Scientist: The target is an NlpC/P60 domain-containing protein from Rubellimicrobium.

Target sequence: MAQLGVVVSPSPWAQAYVGLPYILGVGECAHRAALVWRQEFGFEIEPPPAHGDMSVAQRHIEAELAKPEWVRVRRPLEGDGVVMWKGDRVCHVGVWVAPGHVLHCTRKDGMVLTPEEDLPSQGFRVFGYFRRQEQQPMAA

Starting nanobody, numbered sequentially along its chain: QVQLQESGGGLVQPGGSLRLSCAASGSISSLDGMGWYRQPPGKQREWVATITSGGTLNYADSVKGRFAISRDNAKNTVYLQMNDLKPEDTAVYYCNAIKKYLISWGQGTQVTVSS

Here is the predicted structure of the unmutated complex.
């Protein structure tokens, strides 16, 4: 039998958001990620457009990630963006929560805190992790 | 944007109870969620409890079983019933409201638990 590991609870702040509803046009995955980033991590992104359409969601994600404030990282830390495939499109986003969870908003369940290993069973696959950079050094 | 005002704070002995109120300037039934946070002296603000429009209640582990969040949509008010208060519960308590990606905060109410 595999050893039973110690289950480490995800960071408590994430529970504040569990159960917030999905609302087409105003409460979708990118809206909720922006909420979490503003509230918990102190940075703002442009108010996202309505993105219930997967191609619209993909374009929004691409435009945001094109900004120099985002850096793709190999190993996530608390607050990193988790960008995901749904089907054949990169159109879903959540926030990484230690240890190994994603806080995200789905049409079916609203905001949920999903262990990464459970994402495939829900139709998601991680495309990548992205870290917000607050400031680049200015030449003195 | 909804305006929020907390009340009900005060000085209480350990083991005592207080009920905090958060009155909103508009309808709370249209908000996605409301919550309570607290800032202990010299510490960062920390989450306490949330109630969502779908009726989900969430609590920080440090307050589970002692605190209860509730709402009264007719009065546009959210409550935090705090029982079995402890010195570590001493903080300024803030109410917030979430709609979409926007957050509104109240001004805070002081709770002091001291013998």
């Amino acid at each position: 039998m595999a050893q039973l590991g110690v289950v480490v609870s995800p960071s408590p702040w994430a529970q504040a958001y569990v159960g917030l509803p999905y609302i087409l046009g105003v409460g979708e995955c990118a809206h909720r990620a922006a909420l979490v980033w503003r509230q918990e991590f102190g940075f703002e992104i442009e108010p996202p457009p309505a993105h219930g359409d997967m191609s619209v969601a993909q374009r929004h994600i691409e435009a945001e990630l094109a900004k120099p404030e985002w850096v793709r990282v190999r190993r996530p830390l608390e607050g990193d963006g988790v960008v995901m495939w749904k089907g054949d499109r990169v159109c879903h986003v959540g926030v990484w929560v230690a240890p190994g969870h994603v806080l995200h908003c789905t049409r079916k369940d609203g905001m949920v805190l999903t262990p990464e290993e459970d994402l495939p069973s829900q139709g998601f696959r991680v495309f990548g992790y992205f870290r917000r950079q607050e400031q680049q050094p200015m030449a003195a | 944007q909804v305006q929020l005002q907390e009340s009900g704070g005060g000085l209480v002995q350990p083991g005592g109870s207080l009920r905090l109120s958060c009155a909103a300037s508009g309808s709370i039934s249209s908000l996605d969620g409301m919550g309570w946070y607290r800032q202990p002296p010299g510490k960062q603000r920390e989450w306490v409890a949330t109630i969502t429009s779908g009726g989900t209640l969430n609590y920080a582990d440090s307050v589970k079983g002692r605190f209860a969040i509730s709402r009264d949509n007719a009065k546009n008010t959210v409550y935090l019933q705090m029982n079995d208060l402890k010195p570590e519960d001493t903080a300024v308590y803030y109410c917030n409201a979430i709609k979409k990606y926007l957050i509104s905060w109240g001004q805070g109410t002081q709770v002091t638990v001291s013998s």

Colleague: All the structures and binding effects here are computed predictions, with no laboratory measurement behind them.

Scientist: The binder's Gly33, in CDR1, only grazes the target's Leu20. What is the predicted verdict on p.Gly33Ala?

Colleague: Detrimental. Ala33 meets the target's Pro21, but the binder shifts. Its Tyr37 gains hydrogen bonds to the target backbone, while its Asp32 loses a salt bridge to the target's Arg32. There may be too little room for even a methyl group, so we keep glycine.

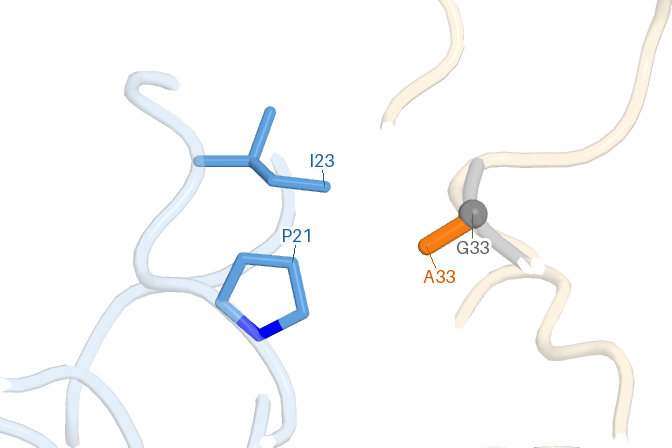
The p.Gly33Ala site near the target's Pro21 and Ile23, with the old binder laid onto the new pose, the old residue gray, the new orange and the target's residues blue. Throughout, dashed lines are the polar contacts of just the one model drawn; some don't hold up in repeat predictions, and the text doesn't count them.

Scientist: In CDR3, Ile103 rests against the target's Leu35 and Gln39. Should the p.Ile103Tyr design be considered a downgrade from the baseline?

Colleague: Yes, a large predicted downgrade. The design has no reliable placement on the target. The ring is probably too bulky to fit against those helical residues.

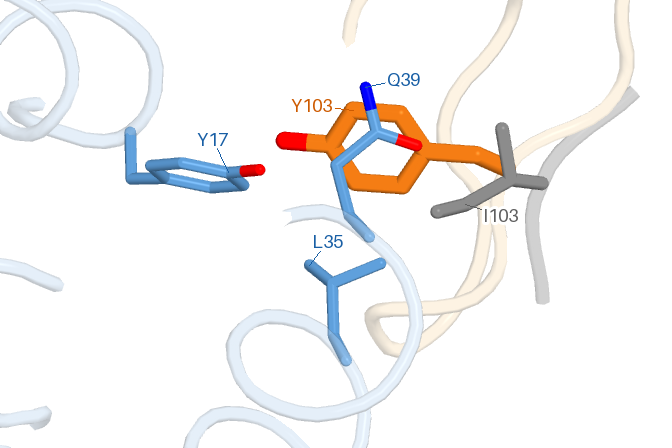
The p.Ile103Tyr design laid onto the earlier pose, with the target's Tyr17, Leu35 and Gln39.

Scientist: Lys100, also in CDR3, touches the target's Val26, and its backbone hydrogen-bonds to the target's Arg32. How does p.Lys100Tyr affect affinity?

Colleague: Predicted affinity increases, and this becomes the baseline. Tyr100 keeps both interactions and also reaches the target's Ile23, though the binder's Thr56 slips off the target's Gly19. The ring likely covers these hydrophobic loop residues better than lysine does, and removing a positive charge near an arginine may help.

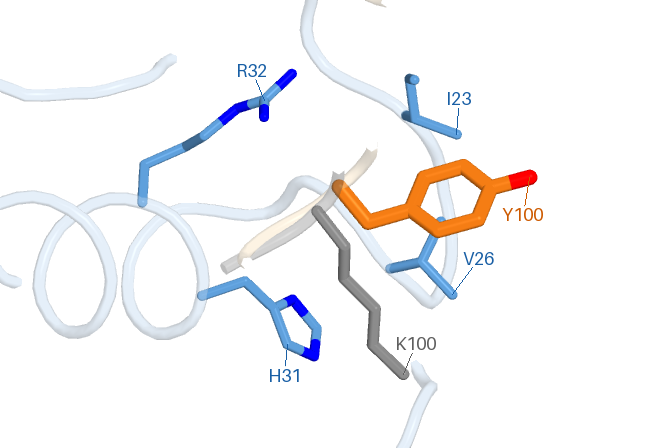
The p.Lys100Tyr change with the target's Ile23, Val26, His31 and Arg32.

Scientist: With Tyr100 now spanning the target's Ile23 and Val26, does p.Tyr100Trp strengthen or weaken the complex?

Colleague: It weakens the modelled complex greatly. Trp100 retains Ile23 and the backbone hydrogen bond but loses Val26. Shape seems to matter more than ring size, with tyrosine able to cover both residues at once.

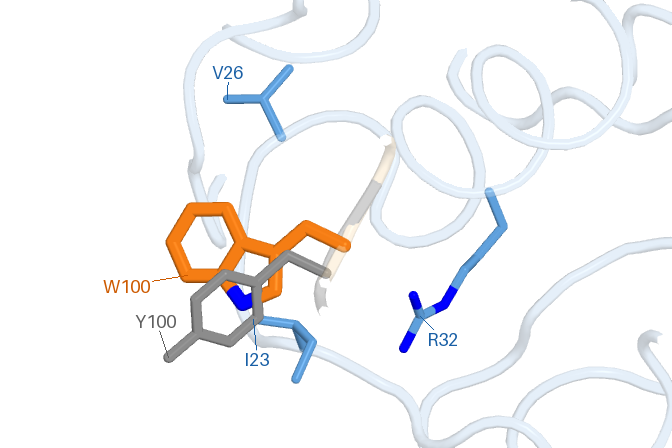
The p.Tyr100Trp change with the target's Ile23, Val26 and Arg32.

Scientist: In the baseline, CDR1's Asp32 touches the target's Pro21 and forms a salt bridge with its Arg32. Your verdict on p.Asp32Trp?

Colleague: Strongly detrimental in the prediction, with no dependable binding arrangement. Tryptophan cannot replace the charge pairing, and its bulk may crowd the site as well.

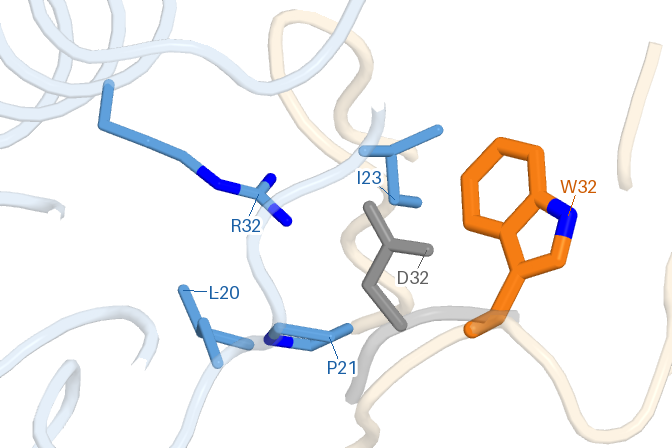
The p.Asp32Trp design laid onto the earlier pose, with the target's Leu20, Pro21, Ile23 and Arg32.

Scientist: Back to Gly33, which just brushes the target's Leu20. Would p.Gly33Glu count as a downgrade?

Colleague: Yes, a severe one computationally, and its position on the target becomes uncertain. As with alanine, space is the likely problem, and glutamate also brings a charge toward a hydrophobic surface.

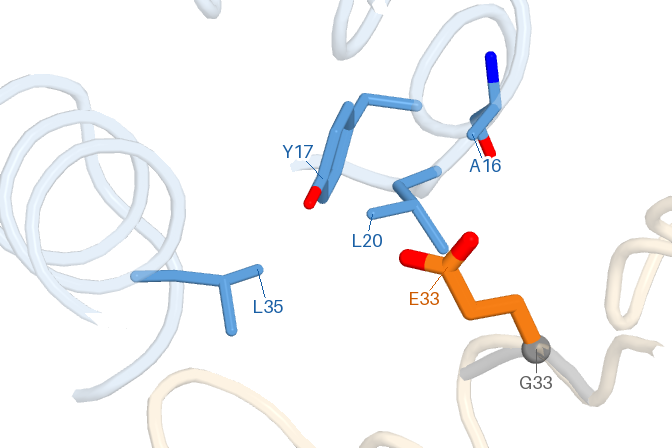
The p.Gly33Glu design laid onto the earlier pose, with the target's Ala16, Tyr17, Leu20 and Leu35.

Scientist: CDR3's Ile98 sits against the target's Leu20 and Leu35. Evaluate the effect of p.Ile98Tyr on affinity.

Colleague: Predicted affinity falls sharply, and no trustworthy complex emerges. Isoleucine's compact, branched side chain probably nestles against the leucines in a way that a long, rigid ring cannot.

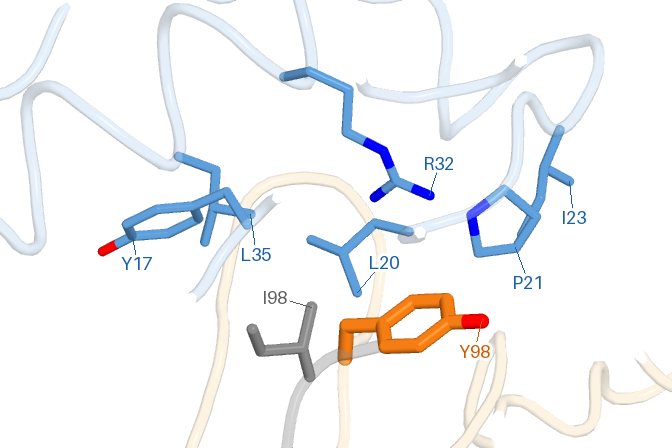
The p.Ile98Tyr change with the target's Tyr17, Leu20, Leu35 and neighboring residues.

Scientist: Ile103 still lies against the target's Leu35 and Gln39. Does p.Ile103Thr make the complex stronger or weaker?

Colleague: Much stronger, by prediction, so the baseline now carries both Tyr100 and Thr103. Threonine gives up Leu35 but stays against Gln39 and hydrogen-bonds to it. Elsewhere, the binder's Ile98 regains a contact with the target's Tyr17, while its Tyr101 loses a backbone hydrogen bond to the target's Arg38. A small polar residue appears to suit the glutamine's amide. Tyrosine also has a hydroxyl, but presumably on too large a frame.

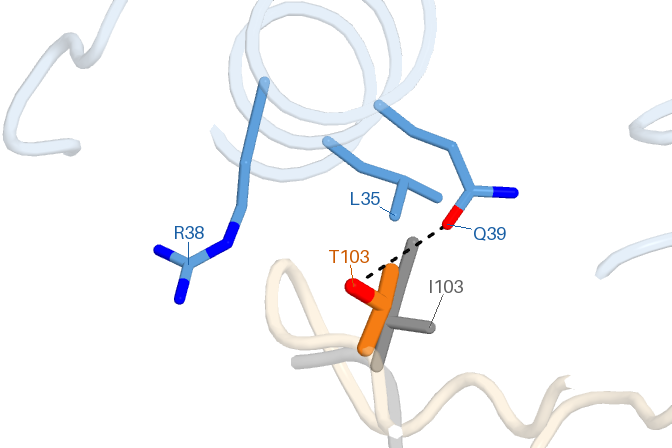
The p.Ile103Thr change with the target's Leu35, Arg38 and Gln39.

Scientist: In CDR2, Thr50 contacts the target's Ala16 and hydrogen-bonds to its backbone. What is the verdict on p.Thr50Val?

Colleague: Predicted to be detrimental. Val50 still touches Ala16, but the hydrogen bond is gone, as is the one between the binder's Thr103 and the target's Gln39. Valine has nearly threonine's shape, so the missing hydroxyl is the likely cause.

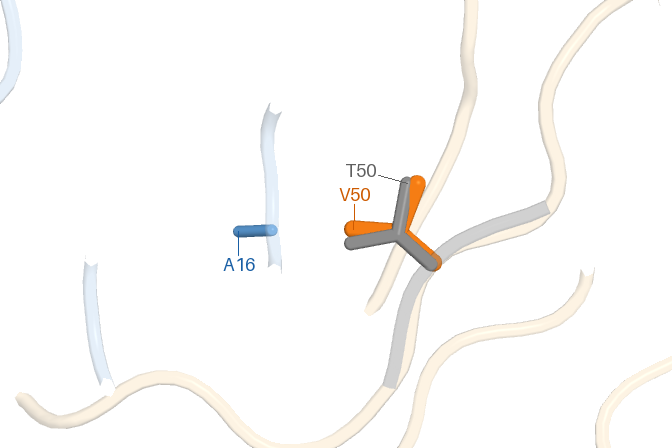
The p.Thr50Val change with the target's Ala16.

Scientist: Tyr100 covers the target's Ile23 and Val26, with a backbone hydrogen bond to Arg32. Is the reversion p.Tyr100Lys a downgrade from the current baseline?

Colleague: Yes, a major predicted downgrade, with no well-defined placement. This supports the value of a ring across that hydrophobic patch. The starting design does dock with lysine, though, and the contacts don't explain why it fares so poorly alongside Thr103.

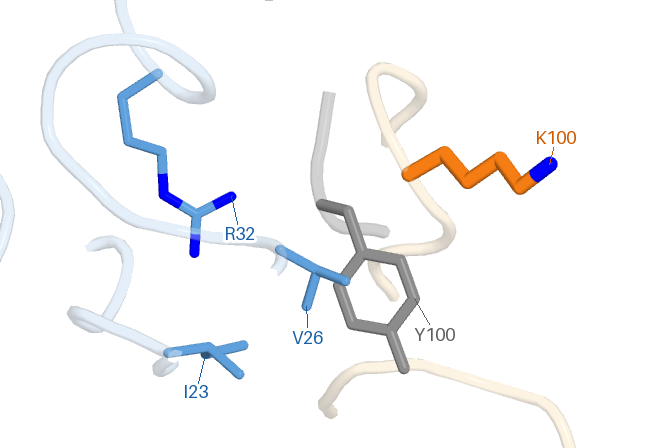
The p.Tyr100Lys change with the target's Ile23, Val26 and Arg32.

Scientist: Ile98 now contacts the target's Tyr17, Leu20 and Leu35. What does p.Ile98Phe do to affinity?

Colleague: Computed affinity decreases steeply, and the binder's position is unresolved. Phenylalanine lacks tyrosine's hydroxyl yet meets the same fate, which points to the ring itself as a poor fit.

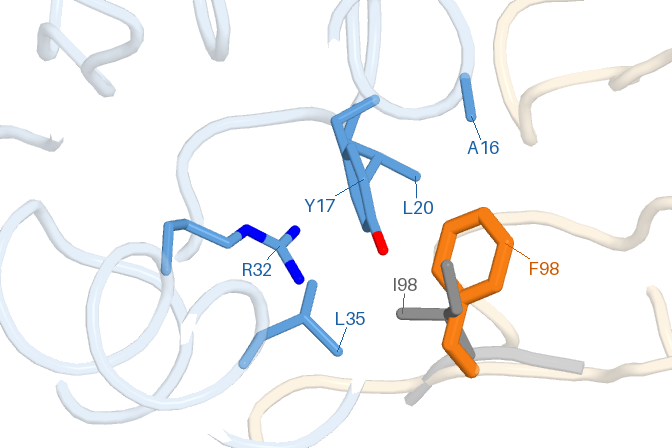
The p.Ile98Phe design laid onto the earlier pose, with the target's Tyr17, Leu20, Leu35 and neighboring residues.

Scientist: CDR2's Thr52 lies along the target's loop at Gly19 and Leu20. Does p.Thr52Pro strengthen or weaken the complex?

Colleague: It is predicted to weaken it. Pro52 touches the same residues, so the contacts offer no explanation. Proline restricts the backbone and lacks an amide hydrogen, which might disturb CDR2's shape.

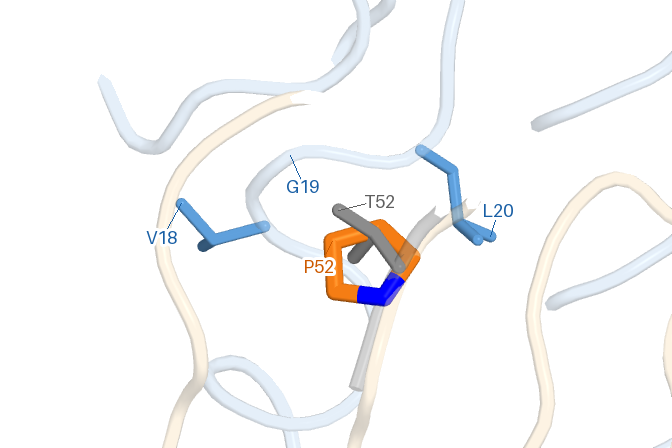
The p.Thr52Pro change with the target's Val18, Gly19 and Leu20.

Scientist: Next door, Ser53 makes only glancing contact with the target's Pro21. Verdict on p.Ser53Tyr?

Colleague: Highly detrimental in the model, which finds no convincing way to seat the binder. Aromatic rings often stack well on proline, but this one may lack room. A light contact need not mean there is space to fill.

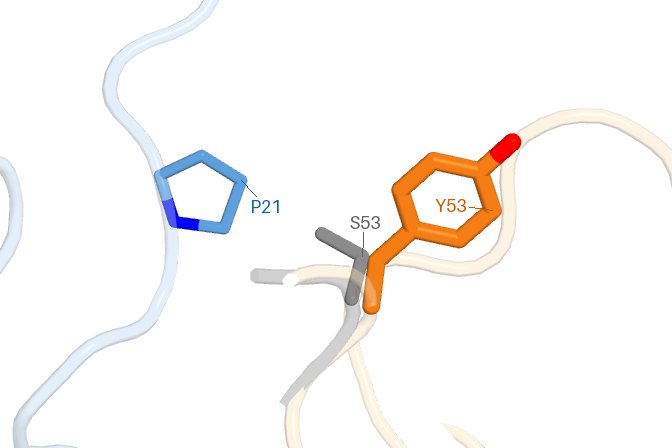
The p.Ser53Tyr design laid onto the earlier pose, with the target's Pro21.

Scientist: CDR3's Leu102 skims the target's Leu35 and Arg38. Should we consider p.Leu102Asn a downgrade?

Colleague: No, the prediction is essentially a lateral move, and the baseline keeps leucine. Asn102 hydrogen-bonds to Arg38, and the backbone of the binder's Tyr101 does so too. At what may be an exposed edge, these bonds could merely replace bonds to water.

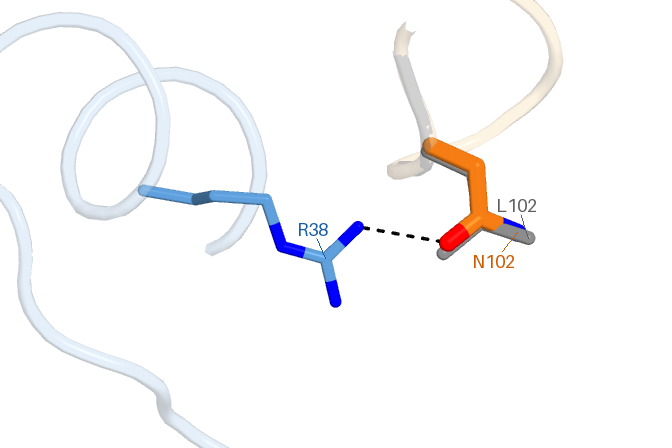
The p.Leu102Asn change with the target's Arg38.

Scientist: The binder's Asp32 sits against the target's Arg32, still in a salt bridge. Evaluate the effect of p.Asp32Phe on affinity.

Colleague: Expected affinity drops heavily, and the docking is unreliable. As with tryptophan, a ring seems a poor substitute for the carboxylate, although neither design separates lost charge from added bulk.

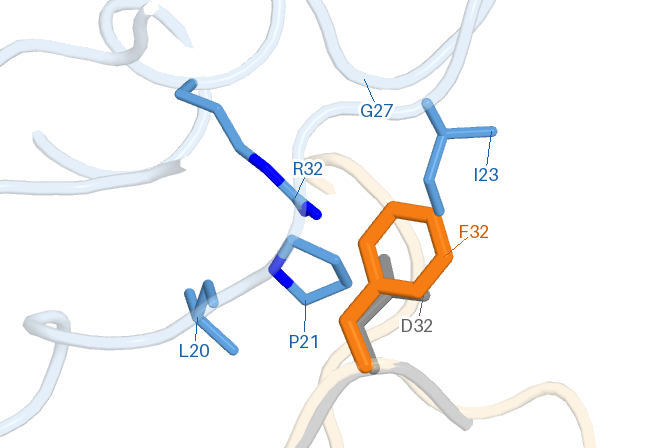
The p.Asp32Phe design laid onto the earlier pose, with the target's Pro21, Arg32 and neighboring residues.

Scientist: In CDR3, Tyr101 lies against the target's His31, Ala34, Leu35 and Pro47. Does p.Tyr101Ile strengthen the complex or weaken it?

Colleague: It weakens the predicted complex considerably. Ile101 keeps His31 and Pro47 but loses Ala34 and Leu35. The broad ring apparently bridges the helix and the nearby loop more fully than isoleucine can.

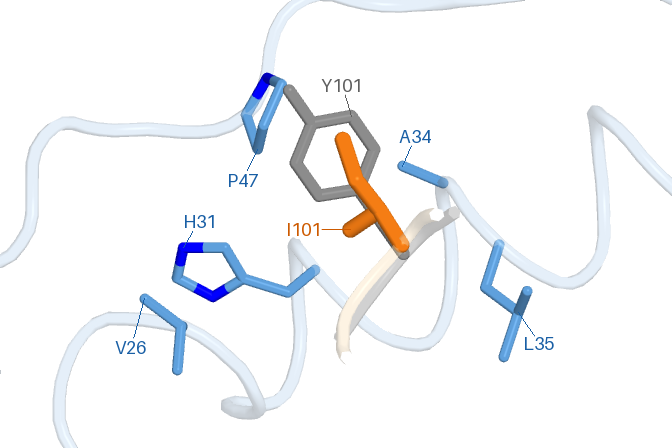
The p.Tyr101Ile change with the target's Val26, His31, Ala34, Leu35 and Pro47.

Scientist: Which design is best overall?

Colleague: The one carrying p.Lys100Tyr and p.Ile103Thr. It is predicted to bind far better than the starting design, and its interface is modelled with confidence.

Its sequence is: QVQLQESGGGLVQPGGSLRLSCAASGSISSLDGMGWYRQPPGKQREWVATITSGGTLNYADSVKGRFAISRDNAKNTVYLQMNDLKPEDTAVYYCNAIKYYLTSWGQGTQVTVSS

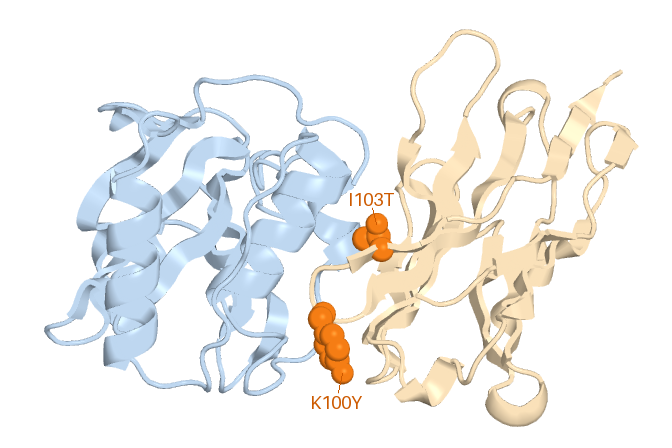
The whole final complex, with the target pale blue, the binder pale orange and the side chains changed by p.Lys100Tyr and p.Ile103Thr as orange spheres.

Scientist: So what does this target want from a binder?

Colleague: The predictions favor a CDR3 with closely matched shapes. The binder's Ile98 supplies a compact hydrophobic side chain for the target's Tyr17, Leu20 and Leu35. Its Tyr100 covers the target's Ile23 and Val26, and its Tyr101 reaches from His31, Ala34 and Leu35 to Pro47. Position 103 favors a small polar residue facing the target's Gln39, which in the final model also hydrogen-bonds to the binder's Tyr37 and Asn96 and touches its Trp105.

Outside CDR3, they favor the binder's Asp32 opposite the target's Arg32, glycine at 33, and a hydroxyl at 50 for the backbone of the target's Ala16. The binder's Trp47 and Asn58 also engage that stretch of the target, though neither is varied here.

They disfavor aromatic rings at binder positions 32, 53, 98 and 103, alanine or glutamate at 33, valine at 50, proline at 52, lysine or tryptophan at 100, and isoleucine at 101. Position 102 accepts either leucine or asparagine, so extra hydrogen bonds alone do not guarantee better predicted binding.